An arginine on one of the target's helices offered a binder both a positive charge and a long side chain to lean against. Nearby, strands presented backbone edges and a patch of leucine and methionine. The target was a polyhydroxyalkanoic acid system protein from Candidatus Accumulibacter, or possibly one domain of it, and the binder was a nanobody. None of these binders was made or assayed; every structure and outcome was computed.

Target sequence: MPQFAMTLALPEFVRQLQPLLAGWVVTPLADGWQLQQAGRGVEIRCQPLPMLQMGALALARLQVTVAFSGGSAEQHAAFMNDFQRHFRRGGG

Starting nanobody, numbered sequentially: QVQLQESGGGLVQAGGSLRLSCVASGRTDSIDLNVWFRQAPGKERKFVAAIHRERTSYAESVKGRFTISRDNAKNTVHLQMNSLKPEDTAVYYCHSIDGFDDGEYWGKGTQVTVSS

That arginine was target Arg88. The nanobody's CDR3 loop lay between it and a target strand, while CDR1, CDR2 and the framework covered target Leu52, Met54, Leu57 and Leu59. Each candidate was compared with the template, the best design up to that point.

The first candidate carried p.Gly99His in CDR3, where glycine made a backbone hydrogen bond with target Thr7. Its predicted affinity came out ahead of the starting design's, and it became the template. Histidine kept that bond, rested against Thr7 and hydrogen-bonded to the backbone of target Phe87, probably helping to link strand and helix.

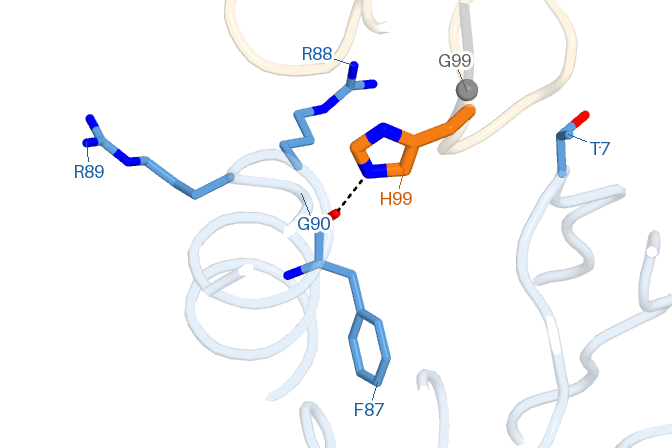
The p.Gly99His edit near target Thr7, Phe87 and Arg88, with the old residue gray, the new one orange and the target blue. The close-ups each come from a single predicted structure, whose polar contacts are dashed; the discussion ignores those that don't recur across predictions.

The edit p.Asp101Trp replaced a CDR3 aspartate that formed a salt bridge with target Arg88. Modelled binding came out far weaker than the template's. Tryptophan reached target Phe4, but the bridge vanished, as did bonds from binder Ser30 and Asp98 to Arg88. One hydrophobic contact apparently could not repay that disruption.

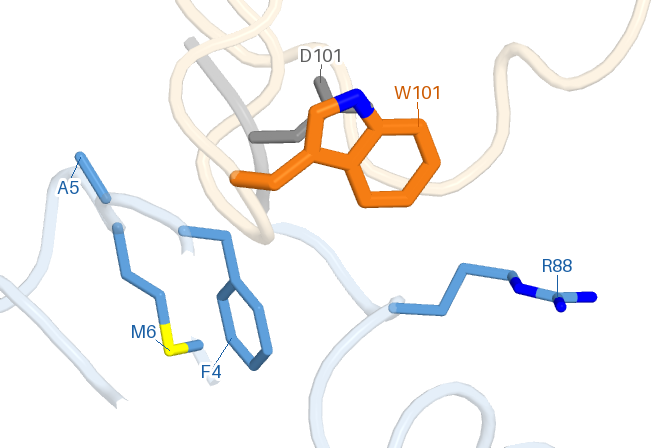
The p.Asp101Trp edit with target Phe4 and Arg88.

In CDR1, binder Leu33 lay against target Leu52 and Leu59. With p.Leu33Phe applied, predicted binding was reduced. The ring kept both contacts and added target Met54, so it may have fitted poorly despite touching more.

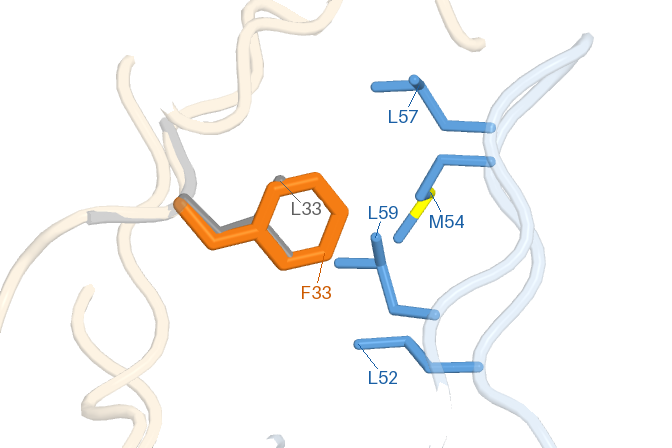
The p.Leu33Phe edit with target Leu52, Met54 and Leu59.

Binder Ile97 in CDR3 only grazed target Thr7, Leu52 and Met54. When it came to p.Ile97Arg, computed binding got better, and the edit joined the template. Arginine settled against Leu52, although its charge approached that of target Arg61. Packing by its long hydrocarbon stem may have outweighed the repulsion.

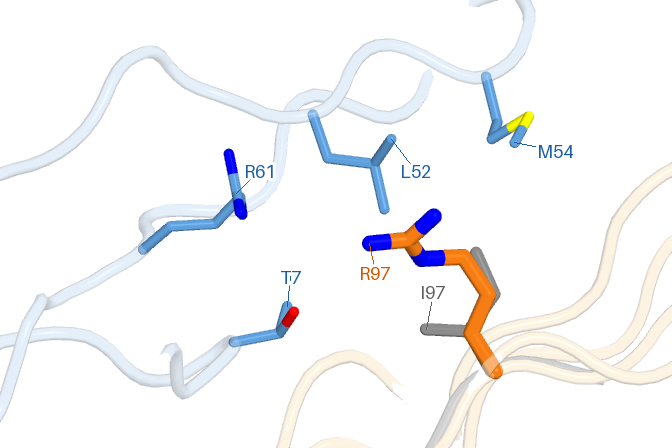
The p.Ile97Arg edit with target Leu52 and Arg61.

The edit p.Leu33Glu put an acid where leucine touched target Leu59. The expected effect was much weaker binding. Glutamate met target Met54 instead, and a charge in this oily patch probably gave up water without finding a partner.

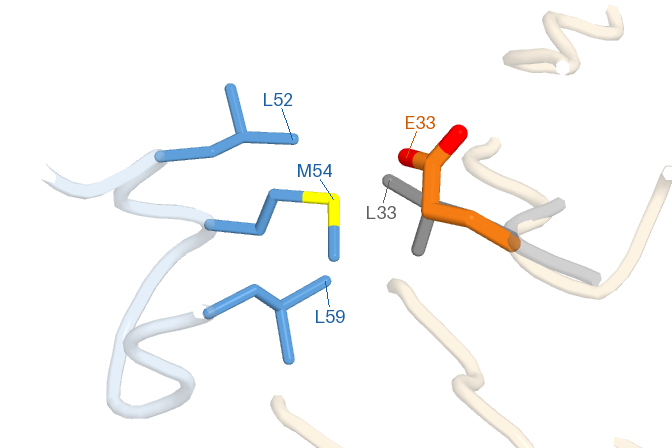
The p.Leu33Glu edit with target Met54 and Leu59.

In CDR2, p.Ser57Arg replaced a serine that hydrogen-bonded to the backbone of target Ala56 and touched both it and target Leu57. Benchmarked against the template, this candidate ranked far lower for predicted binding. Arginine kept only the Leu57 contact, which binder Arg55 lost. The turn seemed to need a short side chain able to bond to its backbone.

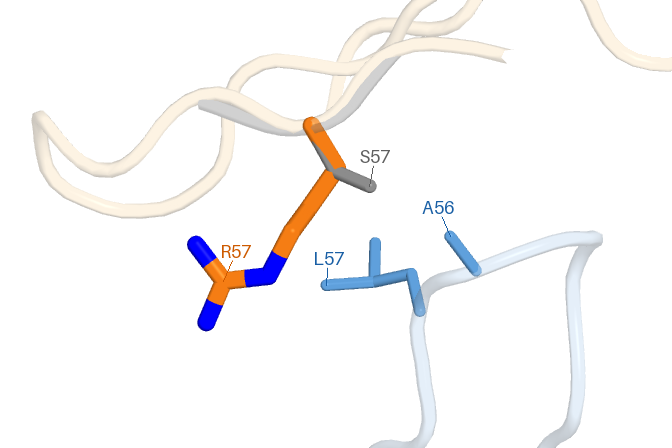
The p.Ser57Arg edit with target Ala56 and Leu57, the old binder overlaid on the new pose.

The edit p.Arg97Leu removed the binder arginine that lay on target Leu52, close to target Arg61. Its computed affinity came out behind the template's. Leucine touched target Thr7 instead of Leu52, suggesting that reach mattered more here than relieving the like charges.

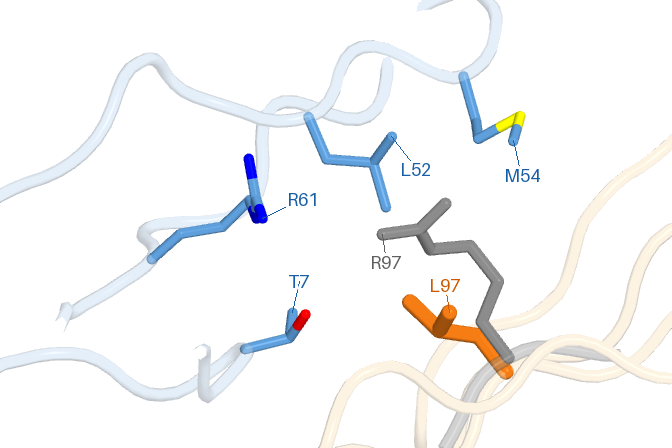
The p.Arg97Leu edit with target Thr7, Leu52 and Arg61.

Binder Asp102 in CDR3 touched target Ala5, shared a backbone hydrogen bond with it and formed a salt bridge with target Arg61. With p.Asp102Gly, predicted binding came out stronger, and this candidate became the template. Glycine kept only the backbone bond, while binder Ser57 regained a bond to the backbone of target Met54. The lost contacts did not explain the gain, but glycine's flexibility may have eased the loop against the strand.

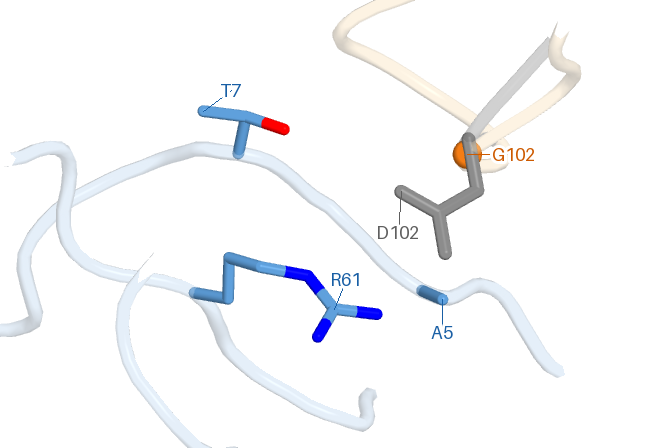
The p.Asp102Gly edit with target Ala5 and Arg61.

Binder Phe100 in CDR3 nestled among target Phe4, Met6, Phe83, Gln84, Phe87 and Arg88. With p.Phe100Val applied, modelled binding was greatly reduced. Valine reached only Phe87, presumably leaving most of this aromatic-rich pocket empty.

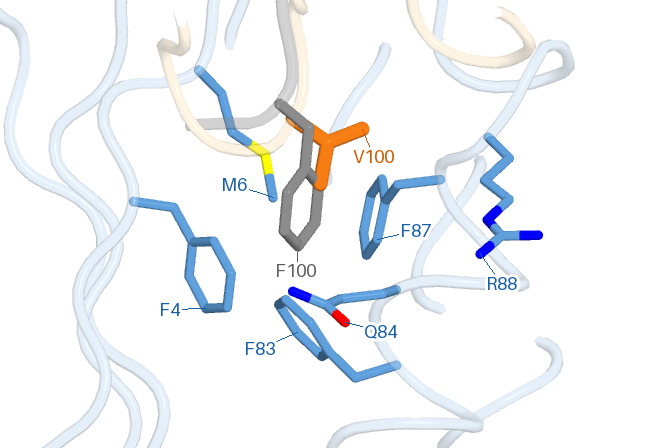
The p.Phe100Val edit with target Phe4, Met6, Phe83 and Phe87.

In CDR1, binder Asp29 just brushed target Arg88. As for p.Asp29Glu, predicted binding stayed about where it was, and the template was retained. Glutamate leaned on Arg88, while the hydrogen bond from binder Ser30 moved to that arginine's backbone. These small shifts may have cancelled out.

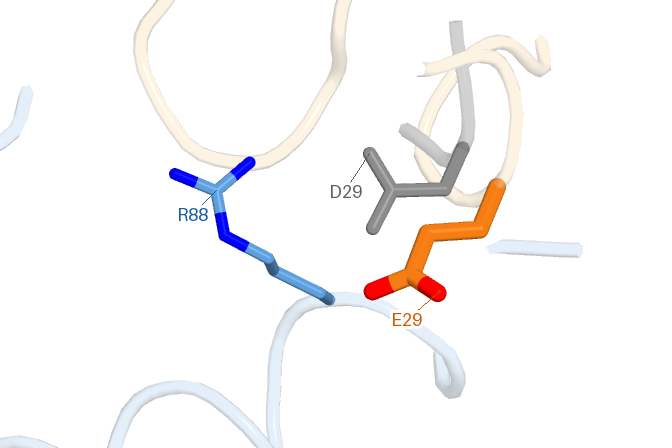
The p.Asp29Glu edit with target Arg88.

The edit p.Leu33Thr shortened the binder side chain that touched target Leu52 and Leu59. The predicted effect was weaker binding. Threonine met only target Met54, and was probably too small and polar to cover the leucines.

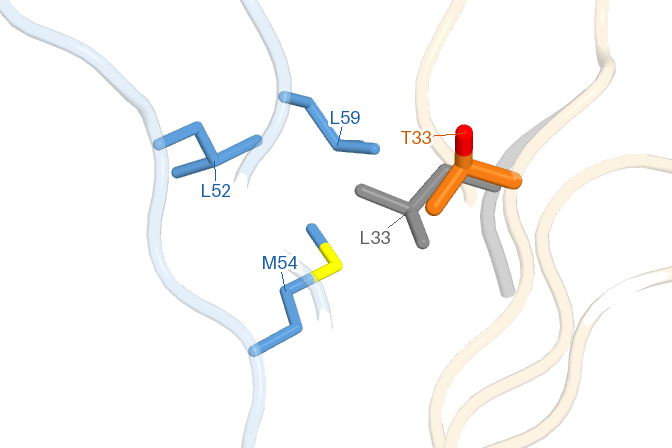
The p.Leu33Thr edit with target Leu52, Met54 and Leu59.

The edit p.Leu33Ile exchanged the same leucine, lying on target Leu52 and Leu59, for its isomer. Set beside the template, it ranked about equally for computed binding and was not adopted. Isoleucine kept both contacts and added target Thr7 and Met54. Hydrophobic character at the right size seemed to count for more than extra contacts.

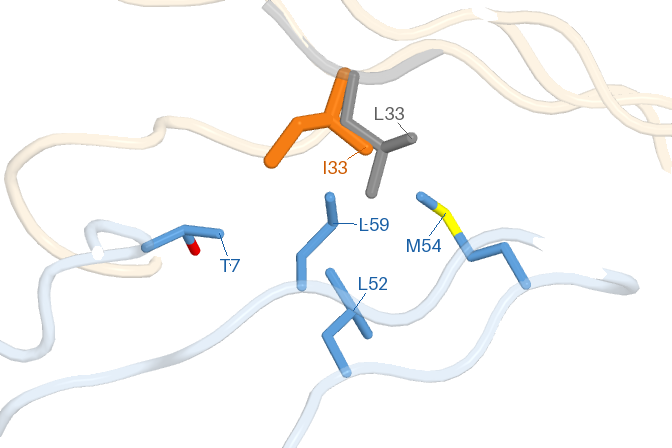
The p.Leu33Ile edit with target Thr7, Leu52, Met54 and Leu59.

In CDR1, p.Ser30Glu replaced a serine that touched and hydrogen-bonded to target Arg88. The modelled affinity came out far behind the template's. Glutamate still touched Arg88 but formed neither a hydrogen bond nor a salt bridge, and binder His99 lost its bond to the Arg88 backbone. The longer side chain may have crowded this arrangement.

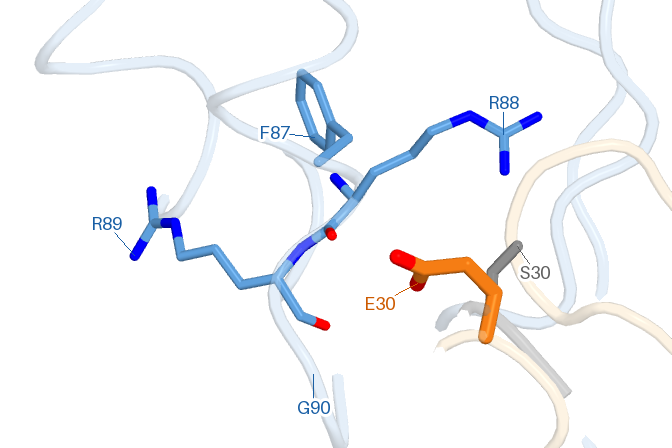
The p.Ser30Glu edit with target Phe87 and Arg88.

Binder Glu54 in CDR2 had no lasting contact with the target. With p.Glu54Gly, predicted binding came out about equal to the template's, and the edit was set aside. Glycine made no lasting contact either, consistent with a position outside the interface.

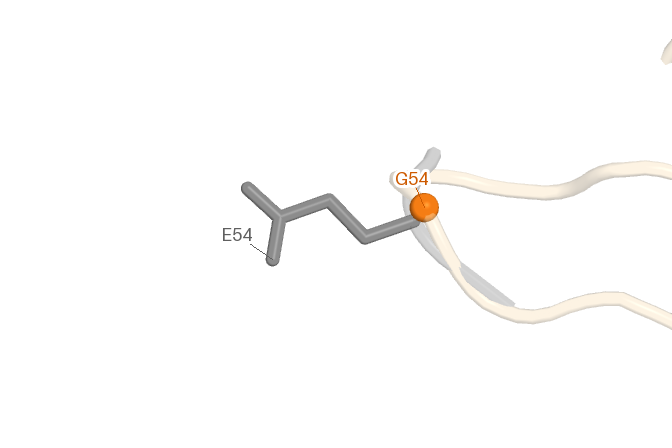
The p.Glu54Gly edit, with no target residue near enough to draw.

Binder Gly102 held the backbone hydrogen bond with target Ala5. With p.Gly102Ser applied, computed binding was sharply reduced. Serine had no stable target contact, binder Phe100 lost target Phe83, and binder Ser30 and Asp98 lost their bonds to target Arg88. Even this small side chain apparently unsettled the loop.

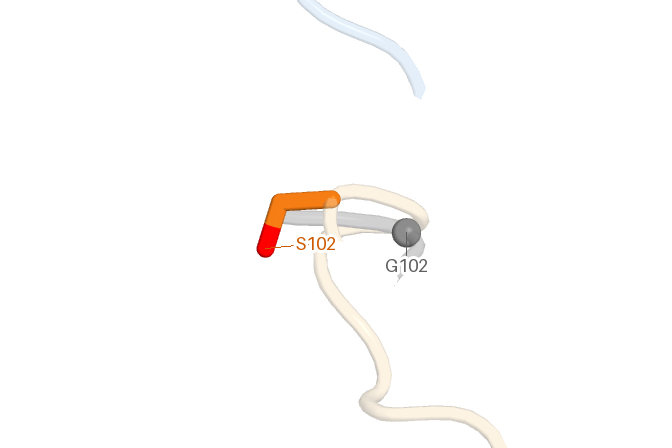
The p.Gly102Ser edit, with the old binder overlaid on the new pose and no target residue near enough to draw.

The edit p.Gly102Asn replaced the same glycine, paired with target Ala5. Here, predicted binding got much worse. Asparagine kept the backbone bond, touched Ala5 and hydrogen-bonded to target Arg61, so contacts did not account for the drop. Perhaps any side chain strained this position, a cost that aspartate's salt bridge had partly offset.

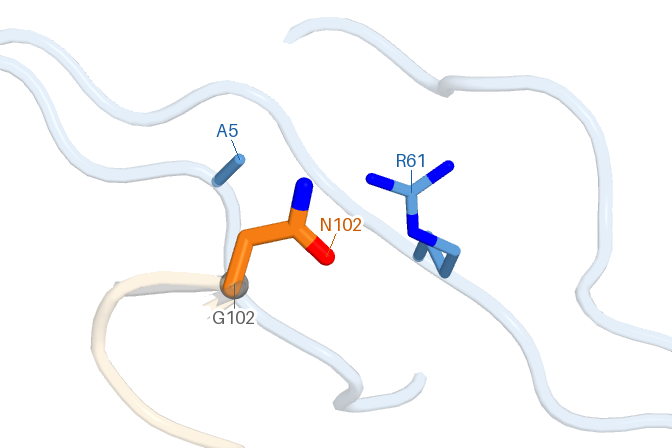
The p.Gly102Asn edit with target Ala5 and Arg61.

The edit p.Arg97Asp reversed the charge of the binder residue lying on target Leu52 near target Arg61. The expected effect was weaker binding. Aspartate hydrogen-bonded to target Thr7 but made no bridge to Arg61. Like isoleucine and leucine, it failed to settle on Leu52, which may have been arginine's advantage.

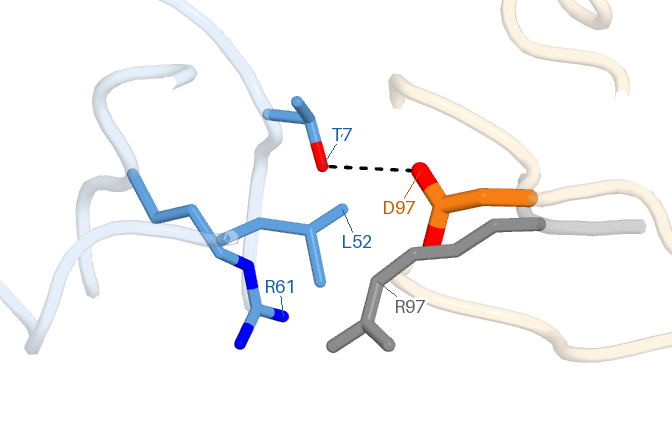
The p.Arg97Asp edit with target Thr7, Leu52 and Arg61.

The edit p.Ser30Arg again replaced the binder serine bonded to target Arg88. Benchmarked against the template, it ranked lower for predicted binding. The new arginine hydrogen-bonded to target Gln84 instead, and binder Asp98 and His99 lost their bonds to Arg88. Long side chains of either charge had now fared worse, suggesting that serine's compactness mattered.

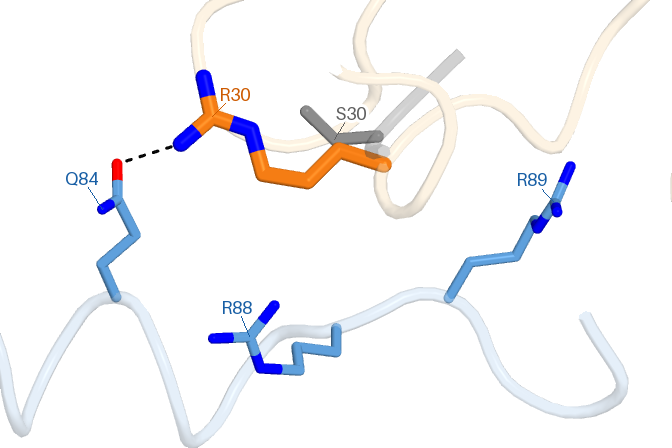
The p.Ser30Arg edit with target Gln84 and Arg88.

The best design overall carried p.Ile97Arg/p.Gly99His/p.Asp102Gly, all in CDR3. Its predicted binding was far better than the starting nanobody's, and its interface was modelled with confidence.

Final nanobody: QVQLQESGGGLVQAGGSLRLSCVASGRTDSIDLNVWFRQAPGKERKFVAAIHRERTSYAESVKGRFTISRDNAKNTVHLQMNSLKPEDTAVYYCHSRDHFDGGEYWGKGTQVTVSS

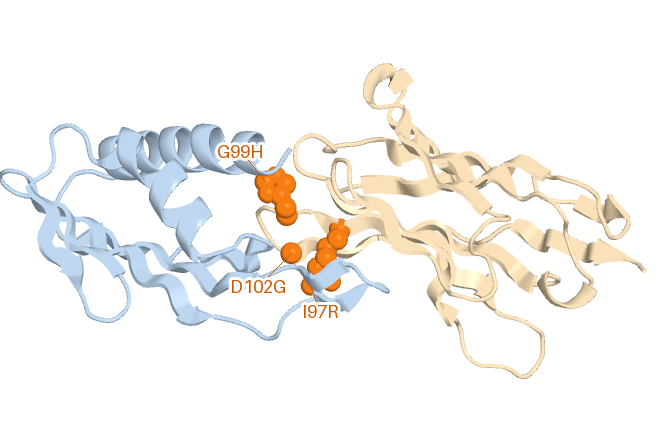
The final complex, with the target pale blue, the binder pale orange and the changed side chains as orange spheres.

For this target, the predictions favored a large aromatic side chain at binder position 100, filling the pocket lined by target Phe4, Met6, Phe83 and Phe87. On either side, binder His99 and Gly102 paired through their backbones with target Thr7 and Ala5, and glycine outranked every alternative tried at 102. Target Arg88 was best surrounded by a compact serine at binder position 30, histidine at 99 and a salt bridge from binder Asp98. Binder Asp101 also seemed worth keeping, although its own bridge was absent from the final model.

Over the hydrophobic patch, the predictions favored leucine or isoleucine at binder position 33, arginine at 97 reaching target Leu52, and serine at 57 bonding to the target backbone. Binder Val35, Phe37 and Phe47 covered target Met54 but were never varied. The changes to avoid were polar or aromatic residues at binder position 33, long charged ones at 30 or 57, a smaller side chain at 100, tryptophan at 101 and a side chain at 102, even when they promised new contacts.